# Side-chain recognition between a nanobody and an ArsR-family regulator

The target was an ArsR-family DNA-binding transcriptional regulator from Pseudomonadota.

Target sequence: MIMEPAALDRIFHALSDRSRRGMVDRLGRGPASVMELAKPLSMTLPTVMKHLSVLESSGLVLSEKAGRVRTYHLQQEALGHLDRWISERNRQS

Starting nanobody, numbered sequentially along the chain: EVQLVESGGGLVQPGGSLTLSCAASGSTSNIAPMAWYRQAPGKKRELVAGIGIGGRTKYMDSVKGRFTISRDNAKNSVYLQMNSLRAEDTAVYYCTASALNEDIGLVDDYWGQGTLVTVSS

In silico complex, binder last:
């Protein structure tokens, strides 16, 4: 299955930033609101939202709203694209 | 405090197309998702399409493949391209936006006044 080159580019771009990798690490432990991401990472809310834009554009995160709380969720499908690309390069069969 | 202004509604024949536009103004720095809802007479308001700040989209099943939502973050605007319109698409369409209230960490929802789309049978 051929992956779209632009989609993979967006994933690599999203993960090239230490703050965004920290956010992905946190989301790997479960969903989080913007506030729940901001406080532990010592980031302002606008900064977290800017990074979430990049992560969402890559497909690594999606949000859902329950009442007045919006939580972000890590998307395993996007990580699967990256994993497949790496795995194919590591194979020598 | 966010204001939303819709435009682009009107009368169209079945199979026709329309583009709805919505511009956000006011305190727009914390706007995250924007969406289109619709409400037909006697029916509940329903989500038609949504778009996140990063451009990821979702659609209700009945419009998937016919409608396209898009967003211009620089203009704080969202668009709905509606193709292959059917009589069942007749409704008032509302633009919505969710913005984070930094003081309390909760989202506030904002709604436009609506724009009427009529698809004649």
């Amino acid at each position: 299955m051929i992956m779209e080159p632009a989609a993979l580019d967006r994933i690599f771009h999203a993960l090239s930033d230490r703050s965004r990798r920290g956010m992905v690490d946190r989301l790997g432990r479960g969903p989080a609101s913007v506030m729940e991401l901001a406080k532990p990472l010592s980031m302002t809310l606008p900064t977290v939202m800017k990074h979430l834009s990049v992560l969402e554009s890559s497909g690594l995160v999606l949000s859902e709203k329950a009442g007045r709380v919006r939580t972000y969720h890590l998307q395993q499908e996007a990580l699967g694209h990256l994993d497949r690309w790496i795995s194919e390069r590591n194979r020598q069969s | 405090e966010v204001q939303l202004v819709e435009s682009g509604g009107g009368l169209v024949q079945p199979g026709g197309s329309l583009t709805l536009s919505c511009a956000a103004s006011g305190s727009t720095s914390n706007i995250a998702p924007m969406a289109w809802y619709r409400q037909a007479p006697g029916k509940k308001r329903e989500l038609v399409a949504g778009i996140g700040i990063g451009g990821r989209t979702k659609y209700m099943d009945s419009v998937k493949g016919r409608f396209t939502i898009s967003r211009d973050n620089a203009k704080n605007s969202v668009y709905l391209q509606m193709n292959s319109l059917r009589a069942e698409d007749t409704a008032v369409y509302y633009c919505t936006a969710s913005a984070l209230n930094e003081d309390i960490g909760l989202v506030d929802d904002y709604w436009g006044q609506g724009t009427l789309v009529t698809v004649s049978s």

All structures and binding outcomes described here were predicted computationally rather than measured.

## 1. Pro33Asp + Val107Asp

With Pro33Asp + Val107Asp, the nanobody ranked far above the starting design in predicted binding. In CDR1, Pro33 had merely rested against target Arg70, whereas Asp33 formed a salt bridge to it. In CDR3, Asp107 paired with the same arginine while keeping valine's backbone hydrogen bonds to target Arg68. Charge complementarity probably explained the gain, although neither replacement was tested alone. This variant became the running best.

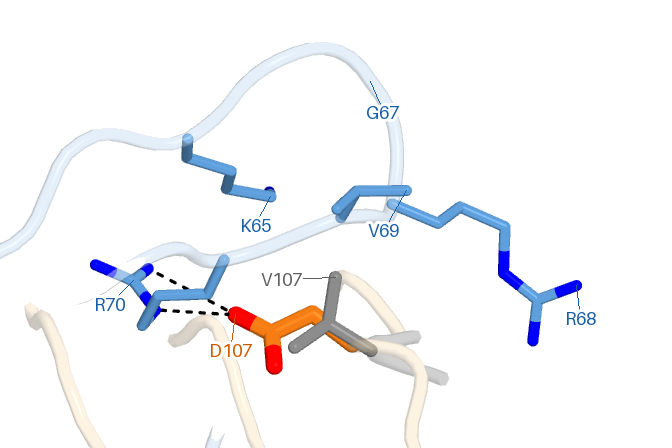
Val107Asp, with the old side chain in gray, the new one in orange, and target residues including Lys65, Arg68 and Arg70 in blue. The close-ups each come from a single predicted structure, whose polar contacts are dashed; the discussion ignores those that don't recur across predictions.

## 2. Asp33Ala + Asp108Tyr

Much weaker binding was computed for Asp33Ala + Asp108Tyr, and the binder could not be placed reliably. Its Asp33 had paired with target Arg70, and its Asp108, in CDR3, with target Arg68. Neutral side chains could not sustain those salt bridges, a likely reason for the decline.

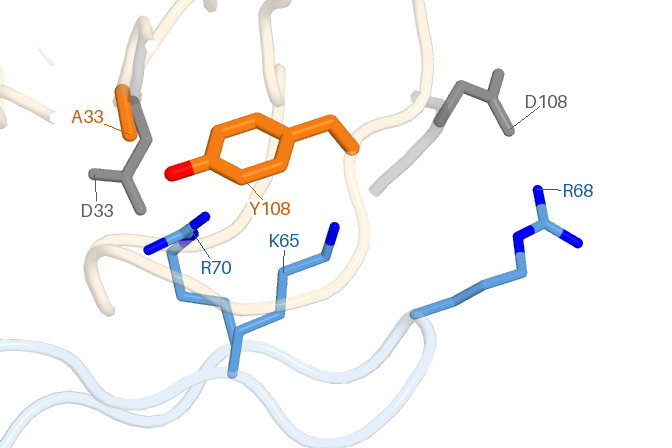
Asp33Ala + Asp108Tyr laid onto the earlier pose, beside target Lys65, Arg68 and Arg70.

## 3. Gly54Lys + Gly55Ala + Leu106Tyr

Had Gly54Lys + Gly55Ala + Leu106Tyr been adopted, the predicted hold on the target would have been far weaker. No dependable complex emerged. The backbone of Gly54 in CDR2 had hydrogen-bonded to target Glu56, while Leu106 in CDR3 had lain against target Arg68 and Val69. Glycine permits backbone shapes that other residues resist, so strain in CDR2 may have contributed.

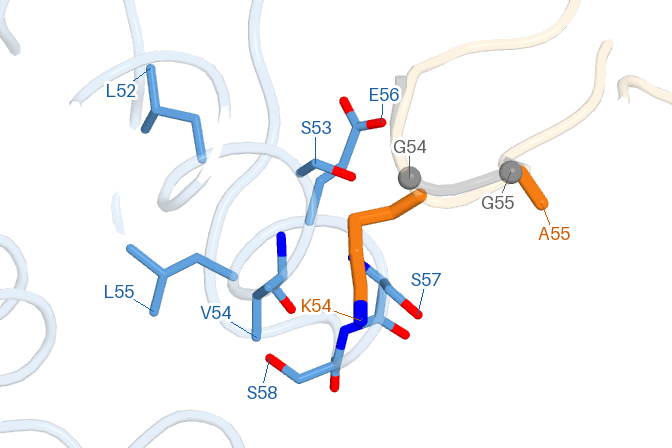
Gly54Lys + Gly55Ala laid onto the earlier pose, near target Ser53, Glu56 and Ser57.

## 4. Ala32Phe + Gly105Pro + Asp107Ser

After Ala32Phe + Gly105Pro + Asp107Ser, the modelled binder held the target far more loosely than the running best did, and its position was uncertain. Binder Ala32 had touched target Arg70, and binder Gly105 had grazed target Met35. Serine removed a charge partner of Arg70, but added bulk in CDR1 or a stiffer CDR3 could also have been responsible.

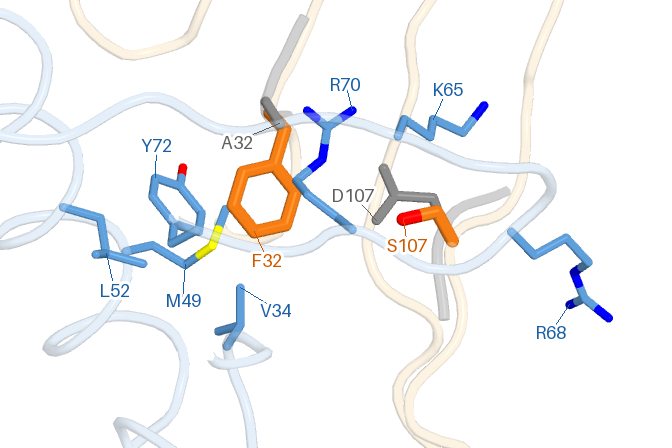
Ala32Phe + Asp107Ser with target Met49, Lys65, Arg68 and Arg70.

## 5. Ala32Arg + Asp107Glu

The Ala32Arg + Asp107Glu variant's affinity was estimated to be close to that of the running best, which was retained. Binder Arg32 kept contact with target Arg70, reached target Met49 and hydrogen-bonded to target Ser53. Binder Glu107 preserved the salt bridge and backbone bonds, but other CDR3 contacts disappeared, including a hydrogen bond from Ser98 to target Lys65. Gains and losses may have cancelled.

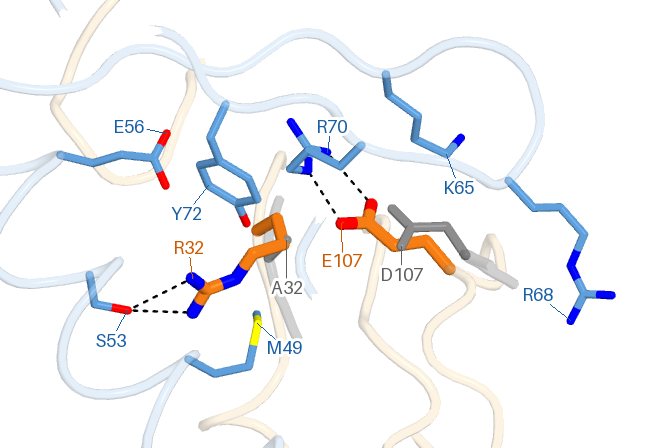
Ala32Arg + Asp107Glu with target Met49, Ser53, Arg68 and Arg70.

## 6. Gly105Tyr + Asp107Pro

With Gly105Tyr + Asp107Pro, the binder ranked far below the running best in predicted binding, with no trustworthy placement. Proline lacks both a charge and an amide hydrogen, so it could not replace Asp107's salt bridge to target Arg70 and may have disturbed backbone pairing with target Arg68. Tyrosine also introduced a large ring where glycine had only brushed target Met35.

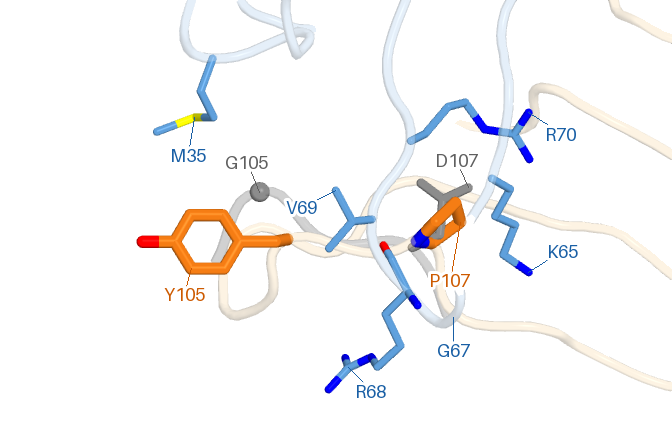
Gly105Tyr + Asp107Pro laid onto the earlier pose, beside target Met35, Arg68 and Arg70.

## 7. Leu100Lys + Glu102Ile + Gly105Trp

For Leu100Lys + Glu102Ile + Gly105Trp, the computation gave much weaker binding and no well-defined complex. In CDR3, Leu100 had occupied a nonpolar patch formed by target Val34, Leu45 and Met49, while Glu102 had rested on target Leu45 and Pro46. A charged lysine would probably suit that patch poorly, although its effect could not be separated from those of the isoleucine and the bulky tryptophan.

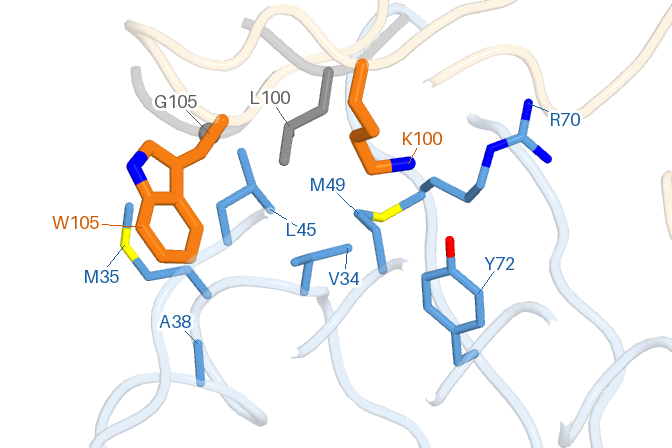
Leu100Lys + Gly105Trp with target Val34, Met35, Leu45 and Met49.

## 8. Asp108Trp

Had Asp108Trp been adopted, the target would have been held far more weakly, according to the prediction. The binding geometry became uncertain. This single replacement exchanged a salt bridge to target Arg68 for a large neutral ring. Together with variant 2, it suggested that binder position 108 needed a negative charge, a small side chain, or both.

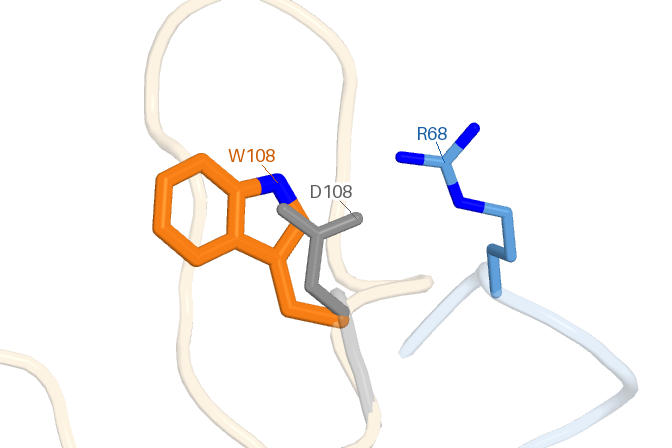
Asp108Trp laid onto the earlier pose, beside target Arg68.

## 9. Ser98Tyr + Asp107Arg

After Ser98Tyr + Asp107Arg, the binder was expected to hold on much more loosely than the running best, and no convincing arrangement was found. Arginine put a positive charge where aspartate had paired with target Arg70, plausibly turning attraction into repulsion. Tyrosine may also have been too long to reproduce serine's hydrogen bond to target Lys65.

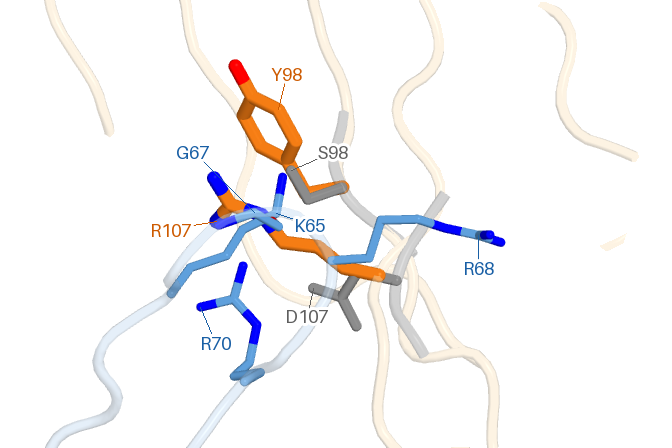
Ser98Tyr + Asp107Arg laid onto the earlier pose, beside target Lys65, Arg68 and Arg70.

## 10. Ile31Thr + Ile53Val + Asp108Asn

The affinity of Ile31Thr + Ile53Val + Asp108Asn was estimated to be far lower than that of the running best, and the complex was poorly defined. Binder Ile31 had scarcely reached target Met49, while binder Ile53 had lain against target Ser53 and Glu56. Asparagine kept aspartate's size but not its charge, hinting that the salt bridge to target Arg68 mattered, though the accompanying replacements left this unproven.

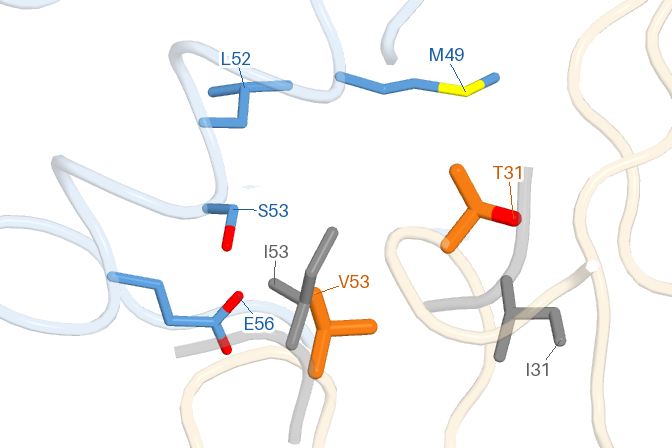
Ile31Thr + Ile53Val with target Met49, Leu52, Ser53 and Glu56.

## 11. Leu106Tyr

With Leu106Tyr, the binder ranked below the running best in predicted binding. Tyrosine met target Arg68 and Val69 just as leucine had, so the contacts did not explain the loss. The decline was smaller than in variant 3, implying that the glycine replacements there had done additional harm.

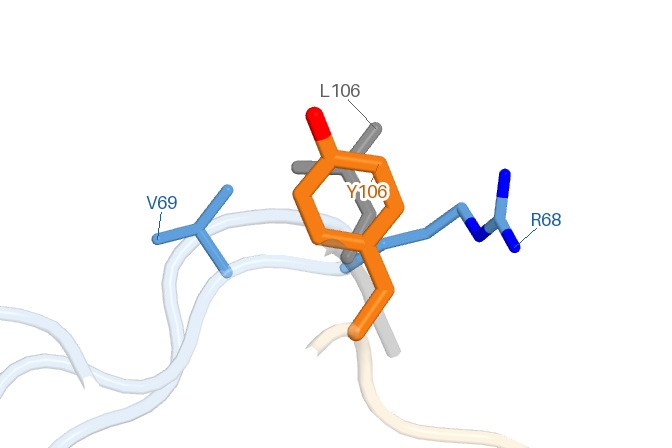
Leu106Tyr with target Arg68 and Val69.

## 12. Ile31Phe + Gly54Asp

Weaker binding was computed for Ile31Phe + Gly54Asp. Binder Phe31 found no lasting partner, and neighbouring Ala32 lost contact with target Arg70. Binder Asp54 gave up glycine's backbone hydrogen bond to target Glu56 and only skimmed target Leu62. An acid may have been unwelcome so near that glutamate.

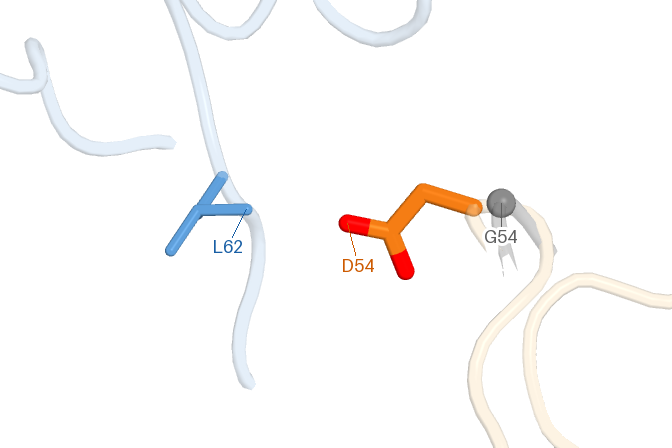
Gly54Asp near target Leu62, with the old binder laid onto the new pose.

## 13. Leu100Ile

With Leu100Ile in place, the target was predicted to be held more tightly, and this variant became the running best. Isoleucine covered target Val34, Leu45 and Met49 as leucine had, and binder Asn30 gained contact with target Leu45. The different branching may have fitted this nonpolar surface better, although position 100 kept the same partners.

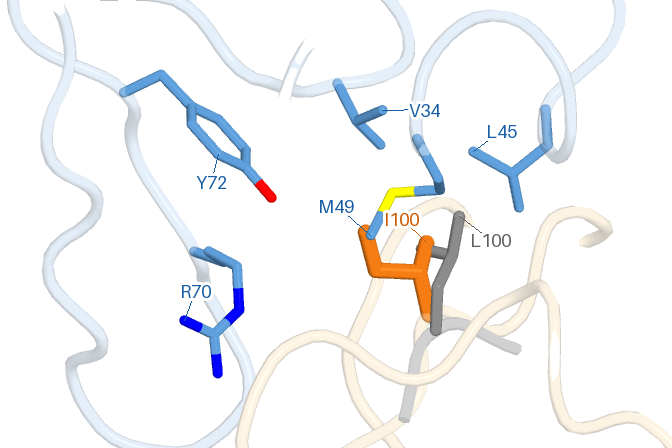
Leu100Ile with target Val34, Leu45 and Met49.

## 14. Ala32Arg + Ile53Leu + Ile100Leu

After Ala32Arg + Ile53Leu + Ile100Leu, the modelled binder held the target more tightly than the running best did, and all three replacements were carried forward. Binder Arg32 hydrogen-bonded to target Tyr72 and the backbone of target Met49, which alanine's methyl group could not do. Binder Leu53 lay against target Ser53 and Glu56 but lost isoleucine's backbone bond to Ser53. The restored Leu100 touched target Val34, Met49 and Arg70.

Because leucine had been the poorer choice at position 100 in variant 13, the gain probably came from Arg32, Leu53 or their combination.

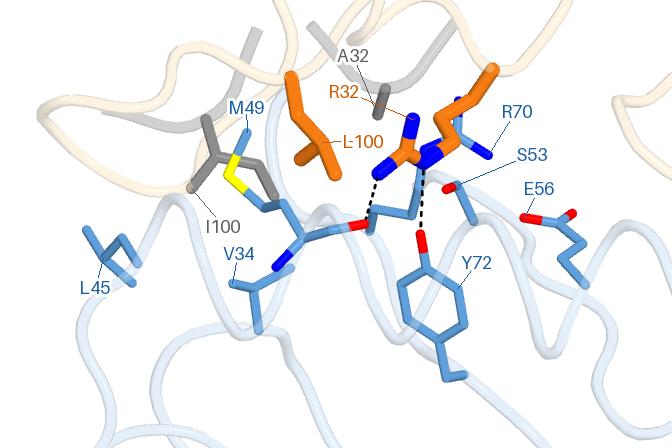
Ala32Arg + Ile100Leu with target Val34, Met49, Ser53, Arg70 and Tyr72.

## 15. Arg32Gly + Leu106Glu

The Arg32Gly + Leu106Glu variant's affinity was estimated to be far below that of the new running best. Glycine lost arginine's hydrogen bonds and made only glancing contact with target Met49. Binder Glu106 kept leucine's partners and added a salt bridge to target Arg68. Any benefit from that pairing was outweighed, plausibly by the loss of Arg32.

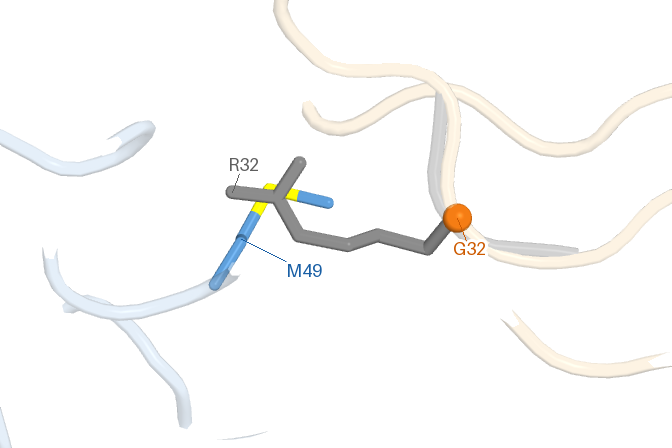
Arg32Gly near target Met49, with the old binder laid onto the new pose.

## 16. Arg32Ile + Arg56Gly + Asp107Glu

With Arg32Ile + Arg56Gly + Asp107Glu, the binder ranked far below the running best in predicted binding. Its Ile32 touched target Met49 and Arg70 but offered no side-chain hydrogen bonds. In CDR2, Gly56 lost a marginal contact with target Leu62. Binder Glu107 kept the salt bridge to target Arg70 and had appeared in variant 5 without a net loss, making position 32 the likeliest cause, though it was not isolated.

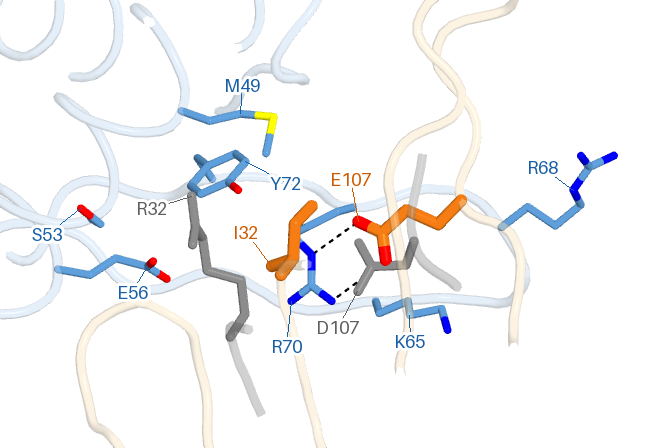
Arg32Ile + Asp107Glu with target Met49, Ser53, Arg68, Arg70 and Tyr72.

## What the target favored

Variant 14 was the best overall, with predicted binding far stronger than at the start and a confidently modelled interface. Its net replacements were Ala32Arg + Pro33Asp + Ile53Leu + Val107Asp.

Final sequence: EVQLVESGGGLVQPGGSLTLSCAASGSTSNIRDMAWYRQAPGKKRELVAGIGLGGRTKYMDSVKGRFTISRDNAKNSVYLQMNSLRAEDTAVYYCTASALNEDIGLDDDYWGQGTLVTVSS

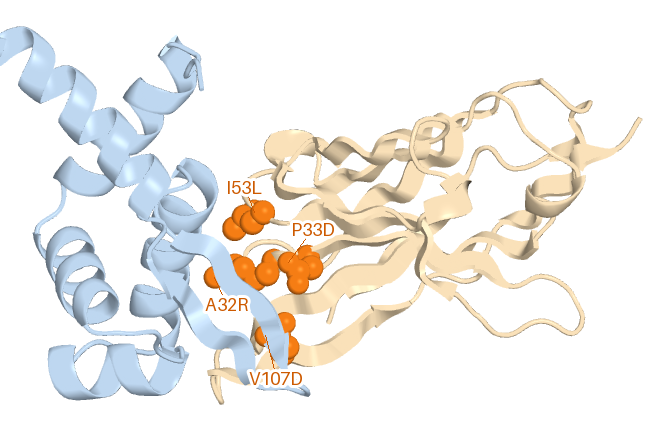
The final complex, with the target in pale blue, the binder in pale orange, and side chains differing from the start as orange spheres.

The predictions favored acidic binder residues facing the target's basic ones: Asp33 and Asp107 for target Arg70, Asp108 for target Arg68, and Asp109, which was never varied, for target Lys65. Backbone pairing between binder position 107 and target Arg68 accompanied these salt bridges, as did a hydrogen bond from the small binder Ser98 to target Lys65. Binder Asp33 was accommodated despite lying close to the like-charged target Glu56.

Elsewhere on the binder, they favored a long hydrogen-bond donor at position 32, an aliphatic residue at 100 against target Val34 and Met49, and leucine over tyrosine at 106. The best design also placed Leu53 against the target helix bearing Ser53 and Glu56.

The predictions disfavored variants that removed the acids at binder positions 33, 107 or 108, shortened Arg32, put lysine at 100, or replaced glycine at 54 or 105. Most of these cautions rested on combined replacements, with Asp108Trp the only large loss traced to a single residue.